# Substitutions in an antibody Fv directed at a Periweissella KH domain

The site on this KH domain-containing protein from Periweissella posed a mixed chemical problem. A binder had to cover hydrophobic side chains on the helices, accommodate a glycine-rich loop, and meet a strand edge that offered both backbone hydrogen bonds and acidic side chains.

Target sequence: MNEEALKNLVCTIIKPLITKPNVMTVTLTESAANISCIVSVDSSDLGKLIGYGGTTIHAIRELIFSAHLSAGKKVYIEIEALKK

Starting Fv: VH: EVQLVESGAEVKKPGASVKVSCKASGYELTYSFMHWVRQAPGQRLEWMGWIDLYFGYTKYSQKFQDRVTITRDTSASTAYMELSSLRSEDTAIYYCARPTIRIRLDPSGWLSMTLAYWGQGTLVTVSS VL: QSALTQPASVSGSPGQSITISCTGTSSDVGGLDFVSWFQQHPGKAPKLMLYDASNRPSGVSSRFSGSKSGNTASLTISGLQAEDEADYYCSSDPYNDKSVFGGGTKLTVL

Predicted starting complex, target first:
């Protein structure tokens, strides 16, 4: 799966979970050791993506990891609140 | 413009408990975490735990987990840290801190946060 | 316990550049990508100076820069000024949702 396809998958998973999908952005960065998926959302949606005890963000990471088979690299999900 | 204001200094006897409060003011984020970090005189910063201010879920340092309780009052935008069974070595400045840059889930399932905002600190003195 | 090792003290003269190191174990390699640096003046709360090894928050002077190589992160202060005299801490959270702080480095400006 290429990076553009993975980015589109992340958007597809996350947009239904939030109330302000039109301001959401996704940035993928890849280094020799890591893949980082940075999701920027309105601050009111941050808790929805994290979930109780991190349960929602764990589920999102597992889906991304299952879809992106990067041998030997660590997969990180980062969520940030958009600055107003 | 975000400010974290902690409760005033406290003097306690060994065996007592202390409860320090931390209130966010000028703050417009609807969701965040509150961390507690202490610093004994001449010592390094020492992380104690955090609370998810929205859901109330907590994580504690193994060192403190049997003596610390972190709570919140969402109606007042306030978190509390209570440390019980105080000893003289618990004399320290107790800080609250909040992330605003990024919240990161690492591969092992742990939340990692960059602590951008800090309270002014609360001196707790435990003396016989 | 994972520990981050810093020199106990460094010193420099006004206008010089100085570097403070923060060394972890090999198990901290991923955590050093996400190292933070804090400045603490006496009696004051820590202030975030750098995050993710090299990023400056808004309002932090460009005289503060950071890098990472292997198991060592570095904070460099160029154009050293008297107000830079403080304690400096590195922090990482490699495999726990807790912060691991270095022992701190006292910077003296002579």
């Amino acid at each position: 799966m290429n990076e553009e396809a993975l980015k589109n998958l992340v958007c597809t998973i996350i947009k239904p979970l939030i109330t302000k999908p039109n301001v959401m952005t996704v940035t993928l960065t890849e280094s020799a050791a890591n893949i980082s998926c940075i999701v920027s959302v309105d601050s009111s949606d941050l808790g929805k993506l994290i979930g109780y005890g991190g349960t929602t963000i764990h589920a999102i990471r597992e889906l991304i990891f299952s879809a992106h088979l990067s041998a030997g690299k660590k997969v990180y999900i980062e969520i940030e609140a958009l600055k107003k | 413009e975000v400010q974290l204001v902690e409760s005033g200094a406290e003097v306690k006897k060994p065996g007592a408990s202390v409860k320090v409060s931390c209130k966010a003011s000028g703050y417009e984020l609807t969701y965040s975490f509150m961390h507690w970090v202490r610093q004994a005189p001449g010592q390094r910063l020492e992380w104690m735990g955090w609370i998810d201010l929205y859901f109330g879920y907590t994580k504690y340092s193994q060192k403190f987990q049997d003596r610390v309780t972190i709570t919140r009052d969402t109606s007042a935008s306030t978190a509390y840290m209570e440390l019980s069974s105080l000893r003289s070595e618990d004399t320290a400045i107790y800080y609250c801190a909040r992330p605003t840059i990024r919240i990161r889930l690492d591969p092992s399932g742990w939340l990692s946060m960059t602590l951008a905002y800090w309270g002014q600190g609360t001196l707790v003195t435990v003396s016989s | 316990q994972s520990a981050l090792t810093q020199p106990a003290s460094v010193s420099g003269s006004p206008g010089q550049s100085i570097t403070i190191s923060c060394t972890g174990t090999s198990s901290d390699v991923g955590g050093l990508d996400f190292v933070s640096w804090f400045q603490q003046h006496p009696g004051k709360a820590p202030k975030l100076m750098l995050y993710d090894a090299s990023n400056r928050p808004s309002g932090v002077s460009s005289r503060f820069s950071g890098s990472k190589s292997g198991n060592t992160a570095s904070l460099t202060i160029s154009g050293l000024q008297a107000e830079d005299e403080a304690d400096y801490y590195c922090s990482s959270d490699p495999y726990n949702d807790k912060s691991v702080f270095g022992g701190g480095t006292k910077l003296t400006v002579l």

All structures and effects described here came from computation, and none was confirmed by experiment. Numbering is sequential along each chain; H: and L: mark the antibody's heavy and light chains, and unprefixed residues belong to the target.

In the starting model, CDR-H3 ran along the strand containing Ile77 to Glu80 and reached the helices, while CDR-H2 lay against the loop at Gly51 to Gly53. Each mutant was built on, and compared with, the best design so far, termed the template.

## Alanine in place of H:Ile103

H:Ile103, in CDR-H3, rested against Leu46 and Ile50 and formed a backbone hydrogen bond with Ile79. Owing to its replacement by alanine, the complex was predicted to weaken. The backbone bond survived but the side-chain contacts did not, probably because a methyl group could not reach the helix.

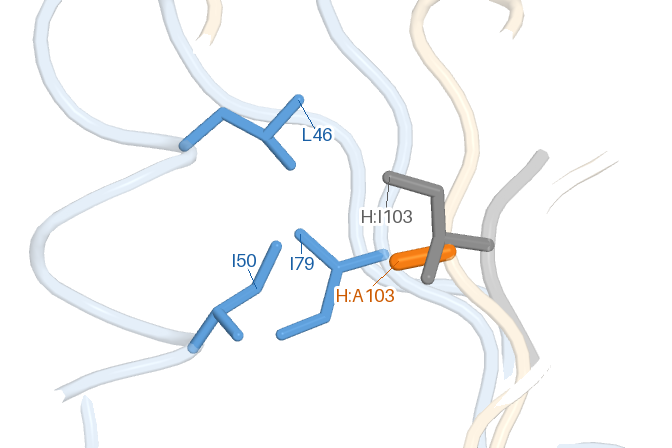
Alanine in place of H:Ile103 near Leu46, Ile50 and Ile79, with the old side chain gray, the new one orange and target residues blue. These views use one predicted model apiece and draw its polar contacts as dashes; a bond that most other predictions lack is treated as absent in the text.

## Aspartate in place of H:Ser108

H:Ser108, also in CDR-H3, had no stable contact with the target. Carrying aspartate there, the complex appeared more stable in the model, and this mutant became the template. The aspartate made no stable contact either, leaving the gain unexplained by the interface.

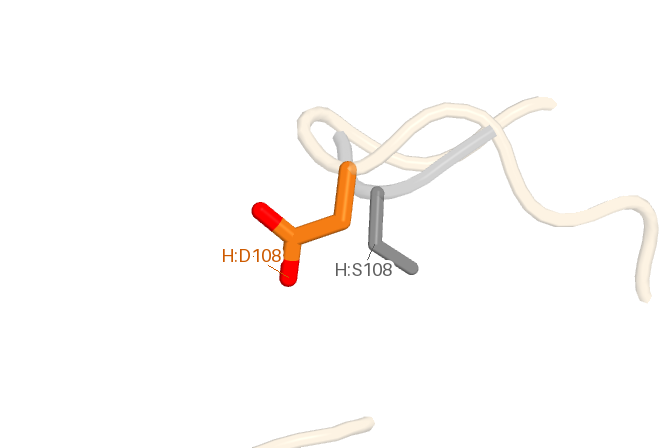
Aspartate in place of H:Ser108, with no target residue close enough to be drawn.

## Tyrosine in place of H:Arg102

H:Arg102 lay against Glu78 and Glu80 on the strand, forming a salt bridge with Glu78. Predicted binding after substitution with tyrosine was sharply reduced. No reliable binding geometry emerged. A rigid, neutral ring was presumably a poor replacement for a flexible cation beside these carboxylates.

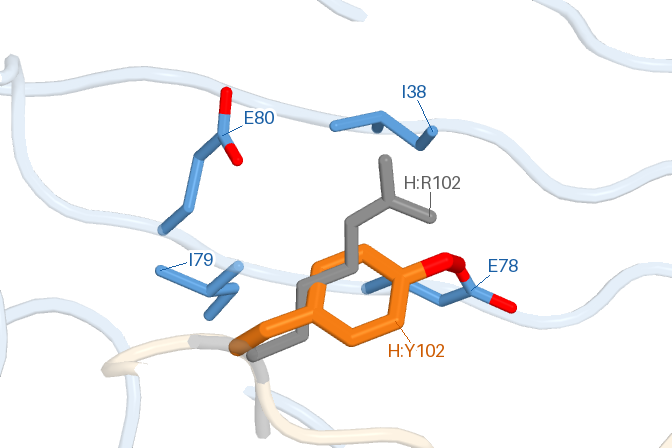
Tyrosine in place of H:Arg102, with Ile38, Glu78, Ile79 and Glu80.

## Histidine in place of H:Leu105

H:Leu105 touched Ile57 and Arg61 on a helix while its backbone hydrogen-bonded to that of Ile77. With histidine there, the modelled complex weakened greatly. The antibody could not be placed with confidence, suggesting that a polar ring did not suit this junction of helix and strand.

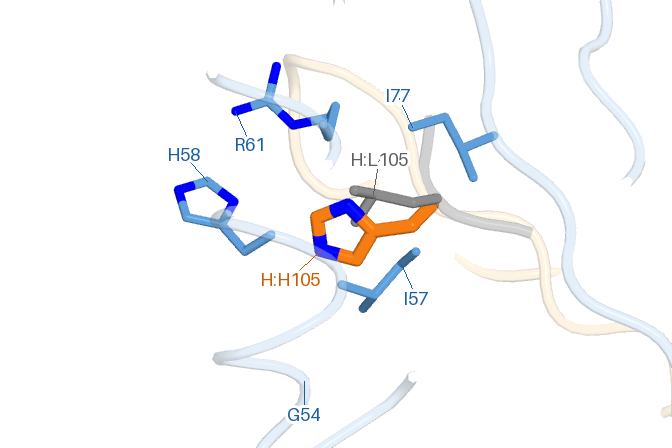
Histidine in place of H:Leu105, with Gly54, Ile57, His58, Arg61 and Ile77.

## Phenylalanine in place of H:Leu105

The same leucine, seated against Ile57 and Arg61, was next replaced by phenylalanine. The predicted complex appeared far less stable than the template. The ring kept leucine's contacts and added packing against Ile77, and H:Asp106 gained a salt bridge to Lys74, although H:Tyr31 lost Gly47. The contacts hardly explained the loss, but the histidine and phenylalanine results together implied that aliphatic shape mattered here.

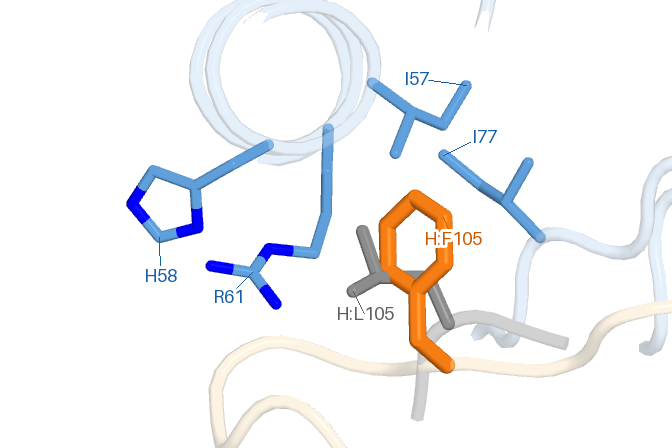
Phenylalanine in place of H:Leu105, with Ile57, His58, Arg61 and Ile77.

## Methionine in place of H:Ile103

In the current template, H:Ile103 touched Ile50 and retained its backbone bond to Ile79. Binding after substitution with methionine was predicted to fall steeply. Both interactions persisted, so the cause was not evident. Isoleucine's β-branch may have favored an extended backbone and provided firmer packing than a flexible, unbranched chain.

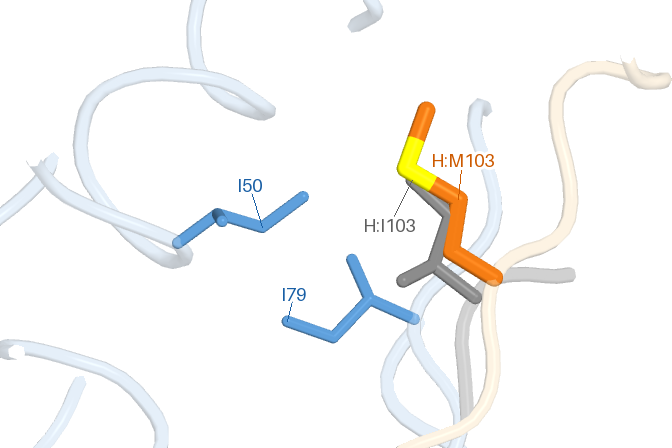
Methionine in place of H:Ile103, with Ile50 and Ile79.

## Serine in place of H:Thr30

H:Thr30, in CDR-H1, only grazed Ser43 and Ser44. Owing to the substitution with serine, the complex weakened in the prediction. Serine had no persistent target contact. Threonine's methyl group may have helped position the loop, although such marginal contacts offered little evidence.

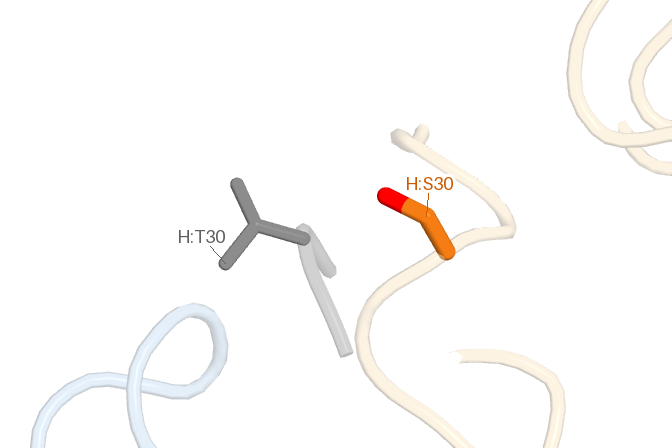
Serine in place of H:Thr30, with no target residue close enough to be drawn.

## Isoleucine in place of both H:Phe33 and H:Leu111

Neither H:Phe33 in CDR-H1 nor H:Leu111 in CDR-H3 consistently touched the target in this template. Carrying isoleucine at both positions, the modelled complex appeared less stable. Neither isoleucine engaged the target, but the antibody shifted: H:Phe55 left Gly51 and Tyr52 for His58, and H:Tyr57 lost Tyr52. New contacts from H:Ile101 to Leu46 and L:Gly30 to Asn34 apparently did not compensate. The effects of the two substitutions could not be separated.

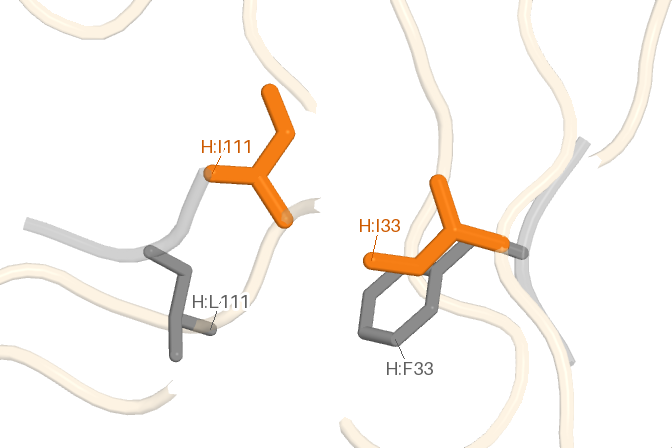
Isoleucine in place of H:Phe33 and H:Leu111, with no target residue close enough to be drawn.

## Tyrosine in place of L:Val29

L:Val29, in CDR-L1, made no lasting contact with the target. Computed binding after its replacement by tyrosine was greatly reduced. No dependable arrangement of the complex was found. Lost contacts could not account for this, but the larger ring may have disturbed the light chain's own loop packing.

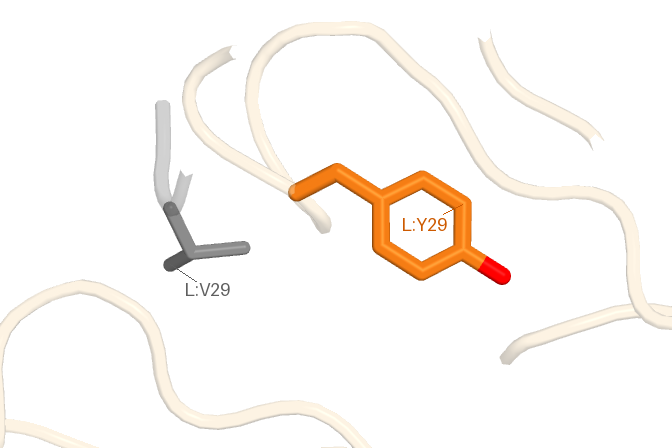
Tyrosine in place of L:Val29, with no target residue close enough to be drawn.

## Isoleucine in place of H:Thr30

H:Thr30, at the fringe of Ser43 and Ser44, was this time replaced by isoleucine. The complex was predicted to weaken greatly. Isoleucine found no stable partner, and H:Pro107 lost its backbone hydrogen bond to Arg61. Since serine had also fallen short, the position may have needed both threonine's hydroxyl and its branching.

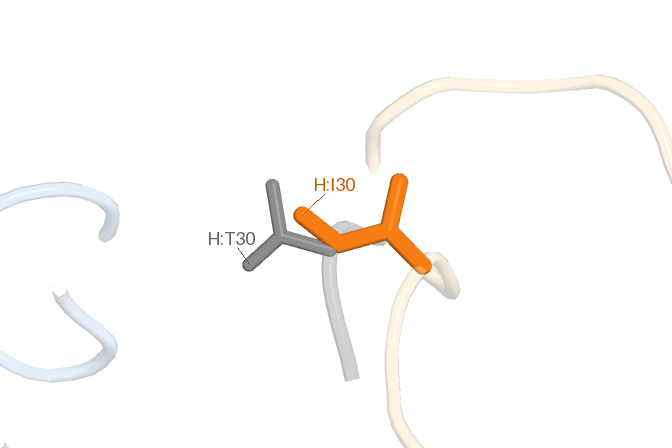
Isoleucine in place of H:Thr30, with no target residue close enough to be drawn.

## Valine in place of H:Gly109

H:Gly109, in CDR-H3, had no side chain and no regular target contact. Carrying valine there, the predicted complex appeared more stable, and the mutant became the template, retaining H:Asp108. Valine settled against Ile57, His58 and Arg61, probably covering helix surface that glycine could not. The antibody also shifted. H:Leu105 gained a backbone hydrogen bond to Arg61, H:Leu111 reached Ile50, H:Tyr31 exchanged Ile50 for Lys48, and H:Arg104 lost Tyr76.

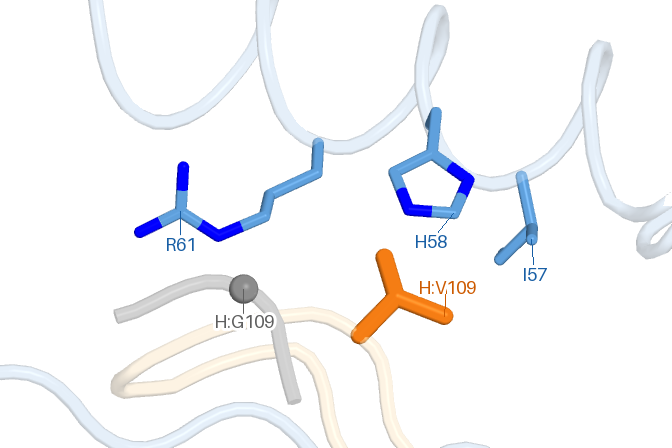
Valine in place of H:Gly109, with Ile57, His58 and Arg61.

## Tyrosine in place of H:Phe55

H:Phe55, in CDR-H2, lay over Gly51 and Tyr52 in the target loop. Predicted binding after substitution with tyrosine was essentially unchanged, and the template was kept. Tyrosine made the same contacts, while H:Ile101 and H:Ile103 reached Leu46. The shared ring apparently did the work, and the hydroxyl added little.

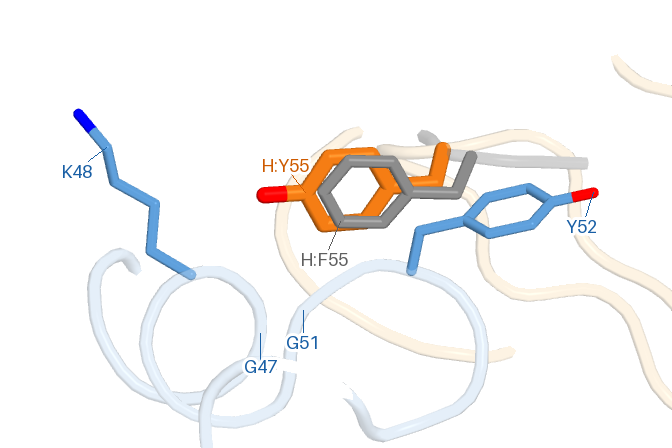
Tyrosine in place of H:Phe55, with Gly47, Lys48, Gly51 and Tyr52.

## Phenylalanine in place of H:Ile103

H:Ile103 now nestled among Ile50, Ile57 and Ile79, still hydrogen-bonded to the Ile79 backbone. Owing to its replacement by phenylalanine, the modelled complex weakened severely. No credible docked structure resulted. The ring was probably too broad for this space, consistent with the close fit suggested by the alanine and methionine mutants.

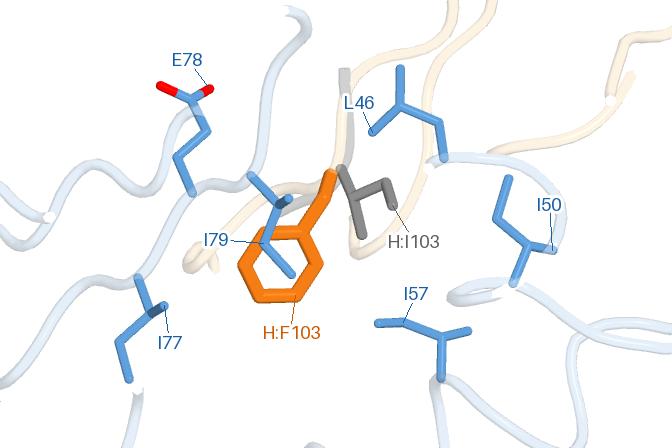
Phenylalanine in place of H:Ile103, with Leu46, Ile50, Ile57, Ile77, Glu78 and Ile79.

## Glutamine in place of H:Tyr54 and tryptophan in place of L:Asp97

Neither H:Tyr54 in CDR-H2 nor L:Asp97 in CDR-L3 had a stable target contact. Carrying glutamine and tryptophan, respectively, the complex appeared more stable in the model, and this mutant became the template.

L:Trp97 lay against Gly53, Gly54 and His58, whereas H:Gln54 only brushed Gly47 and Lys48. H:Ile101 and H:Ile103 gained Leu46, H:Tyr31 lost Gly47 and Lys48, and H:Arg104 no longer rested against Glu78. Glycines leave the backbone open to a flat indole, which may have helped, but neither substitution was tested alone.

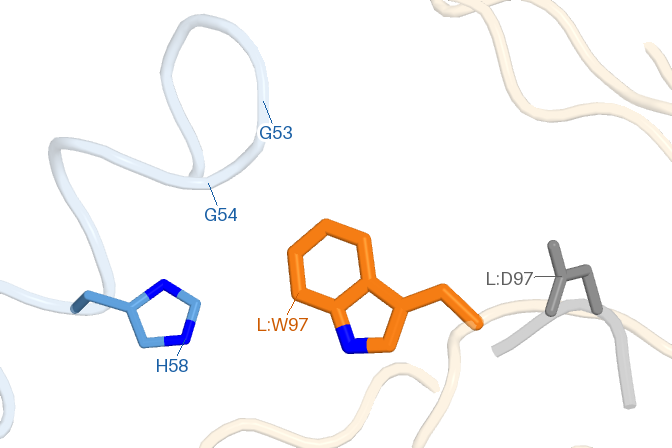
Tryptophan in place of L:Asp97, with Gly53, Gly54 and His58.

## Glycine in place of H:Asp106

H:Asp106, in CDR-H3, formed a salt bridge with Lys74 and touched Tyr76. Computed binding after substitution with glycine was about the same, so the template stayed. Glycine gave up these interactions but made a backbone hydrogen bond to Arg61, while H:Leu105 lost its own and H:Ile101 left Leu46. The salt bridge thus seemed dispensable, perhaps because ion pairs at a protein surface often contribute little.

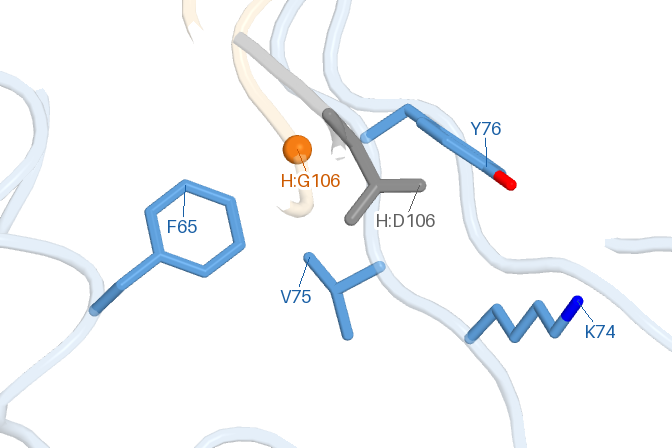
Glycine in place of H:Asp106, with Phe65, Lys74, Val75 and Tyr76.

## Methionine in place of H:Phe55 and phenylalanine in place of H:Ile103

H:Phe55 covered Gly51 and Tyr52, and H:Ile103 contacted Leu46, Ile50, Ile57 and Ile79. With methionine and phenylalanine in their respective places, the complex was predicted to weaken greatly. H:Met55 touched Gly47 instead of the loop, H:Phe103 kept only Ile50 and the backbone bond to Ile79, and H:Arg104 regained Glu78. The earlier H:Phe103 mutant suggested that this ring could suffice for the loss, leaving methionine's effect unknown.

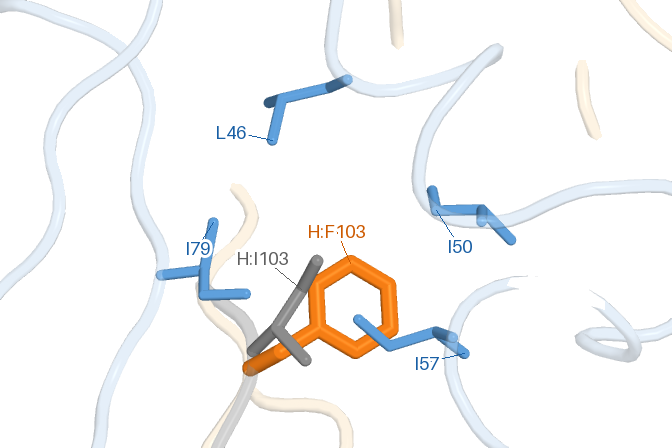
Phenylalanine in place of H:Ile103, with Leu46, Ile50, Ile57 and Ile79.

## Leucine in place of H:Val109

H:Val109 sat against Ile57, His58 and Arg61. Carrying leucine instead, the modelled complex appeared less stable than the template. Leucine kept Ile57 and His58 but lost Arg61. The backbone bonds from H:Leu105 and H:Pro107 to Arg61 disappeared, as did the H:Leu105 contact with Ile57, although H:Pro107 reached Phe65 and H:Arg104 reached Glu78. The longer side chain may have crowded the neighboring residues off the helix.

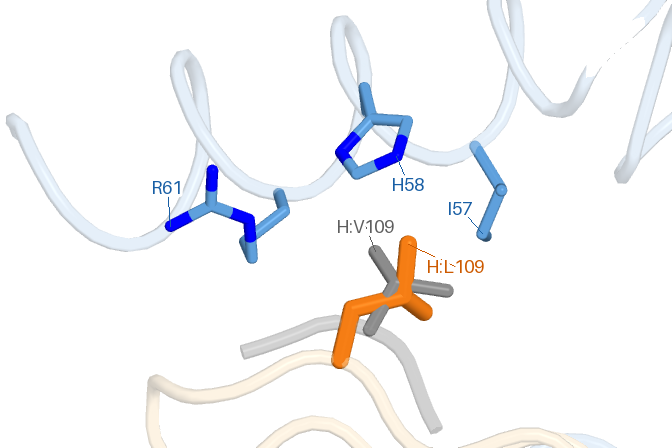
Leucine in place of H:Val109, with Ile57, His58 and Arg61.

## Lysine in place of H:Arg102

H:Arg102 still lay against Glu78 and Glu80, with a salt bridge to the former. Predicted binding after substitution with lysine was essentially unchanged, and the template was retained. Lysine only skimmed Glu78, Ile79 and Glu80, while H:Arg104 moved against Glu78. Given the tyrosine result, a flexible cation near these acids seemed to matter more than a particular salt bridge.

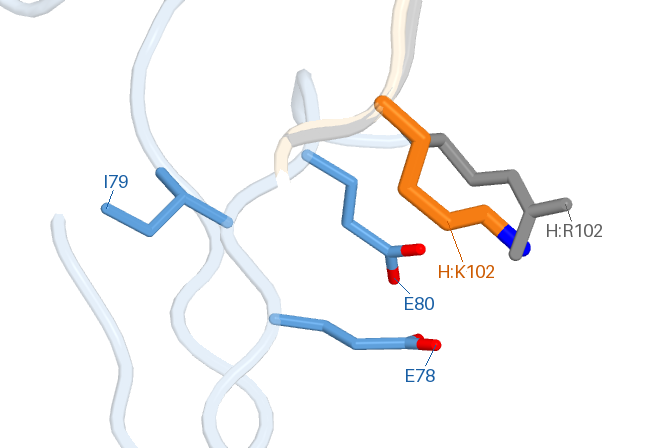
Lysine in place of H:Arg102, with Glu78, Ile79 and Glu80.

## The resulting design

The best design carried aspartate in place of H:Ser108, valine in place of H:Gly109, glutamine in place of H:Tyr54 and tryptophan in place of L:Asp97. It was predicted to bind far better than the starting Fv, with a confidently modelled interface.

Final Fv: VH: EVQLVESGAEVKKPGASVKVSCKASGYELTYSFMHWVRQAPGQRLEWMGWIDLQFGYTKYSQKFQDRVTITRDTSASTAYMELSSLRSEDTAIYYCARPTIRIRLDPDVWLSMTLAYWGQGTLVTVSS VL: QSALTQPASVSGSPGQSITISCTGTSSDVGGLDFVSWFQQHPGKAPKLMLYDASNRPSGVSSRFSGSKSGNTASLTISGLQAEDEADYYCSSDPYNWKSVFGGGTKLTVL

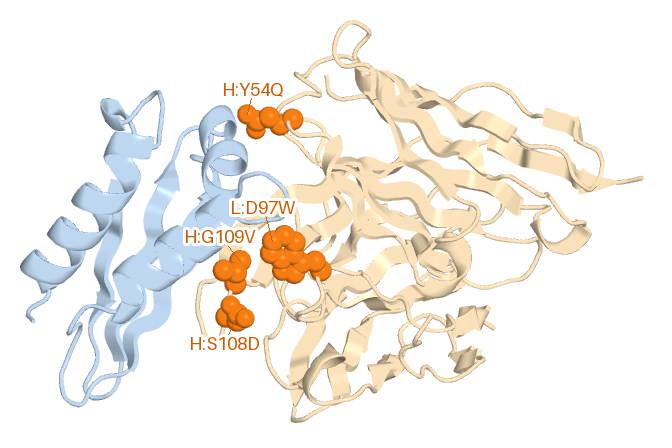
The final complex, with the target pale blue, the binder pale orange and side chains that differ from the start shown as orange spheres.

## What the predictions favored at this site

The predictions favored a CDR-H3 that paired its backbone with Ile77 and Ile79 and presented closely sized aliphatic side chains to the helices. Isoleucine suited H:103, among Leu46, Ile50, Ile57 and Ile79. Leucine suited H:105, against Ile57, Arg61, Phe65 and Ile77, and valine suited H:109, against Ile57, His58 and Arg61.

Around this core, the models favored arginine or lysine at H:102 beside Glu78 and Glu80. Aromatic rings covered the glycine-rich loop: phenylalanine or tyrosine at H:55, tyrosine at H:57, and tryptophan at L:97, the last supported only together with H:Gln54. Aspartate at H:108 was preferred to serine for no visible reason, while the salt bridge from H:106 to Lys74 was optional.

The predictions argued against rings at H:102, H:103 and H:105, alanine or methionine at H:103, and glycine or leucine at H:109. They also called for caution at residues with little or no target contact, since replacing H:Thr30, L:Val29, or H:Phe33 together with H:Leu111 weakened the modelled complex.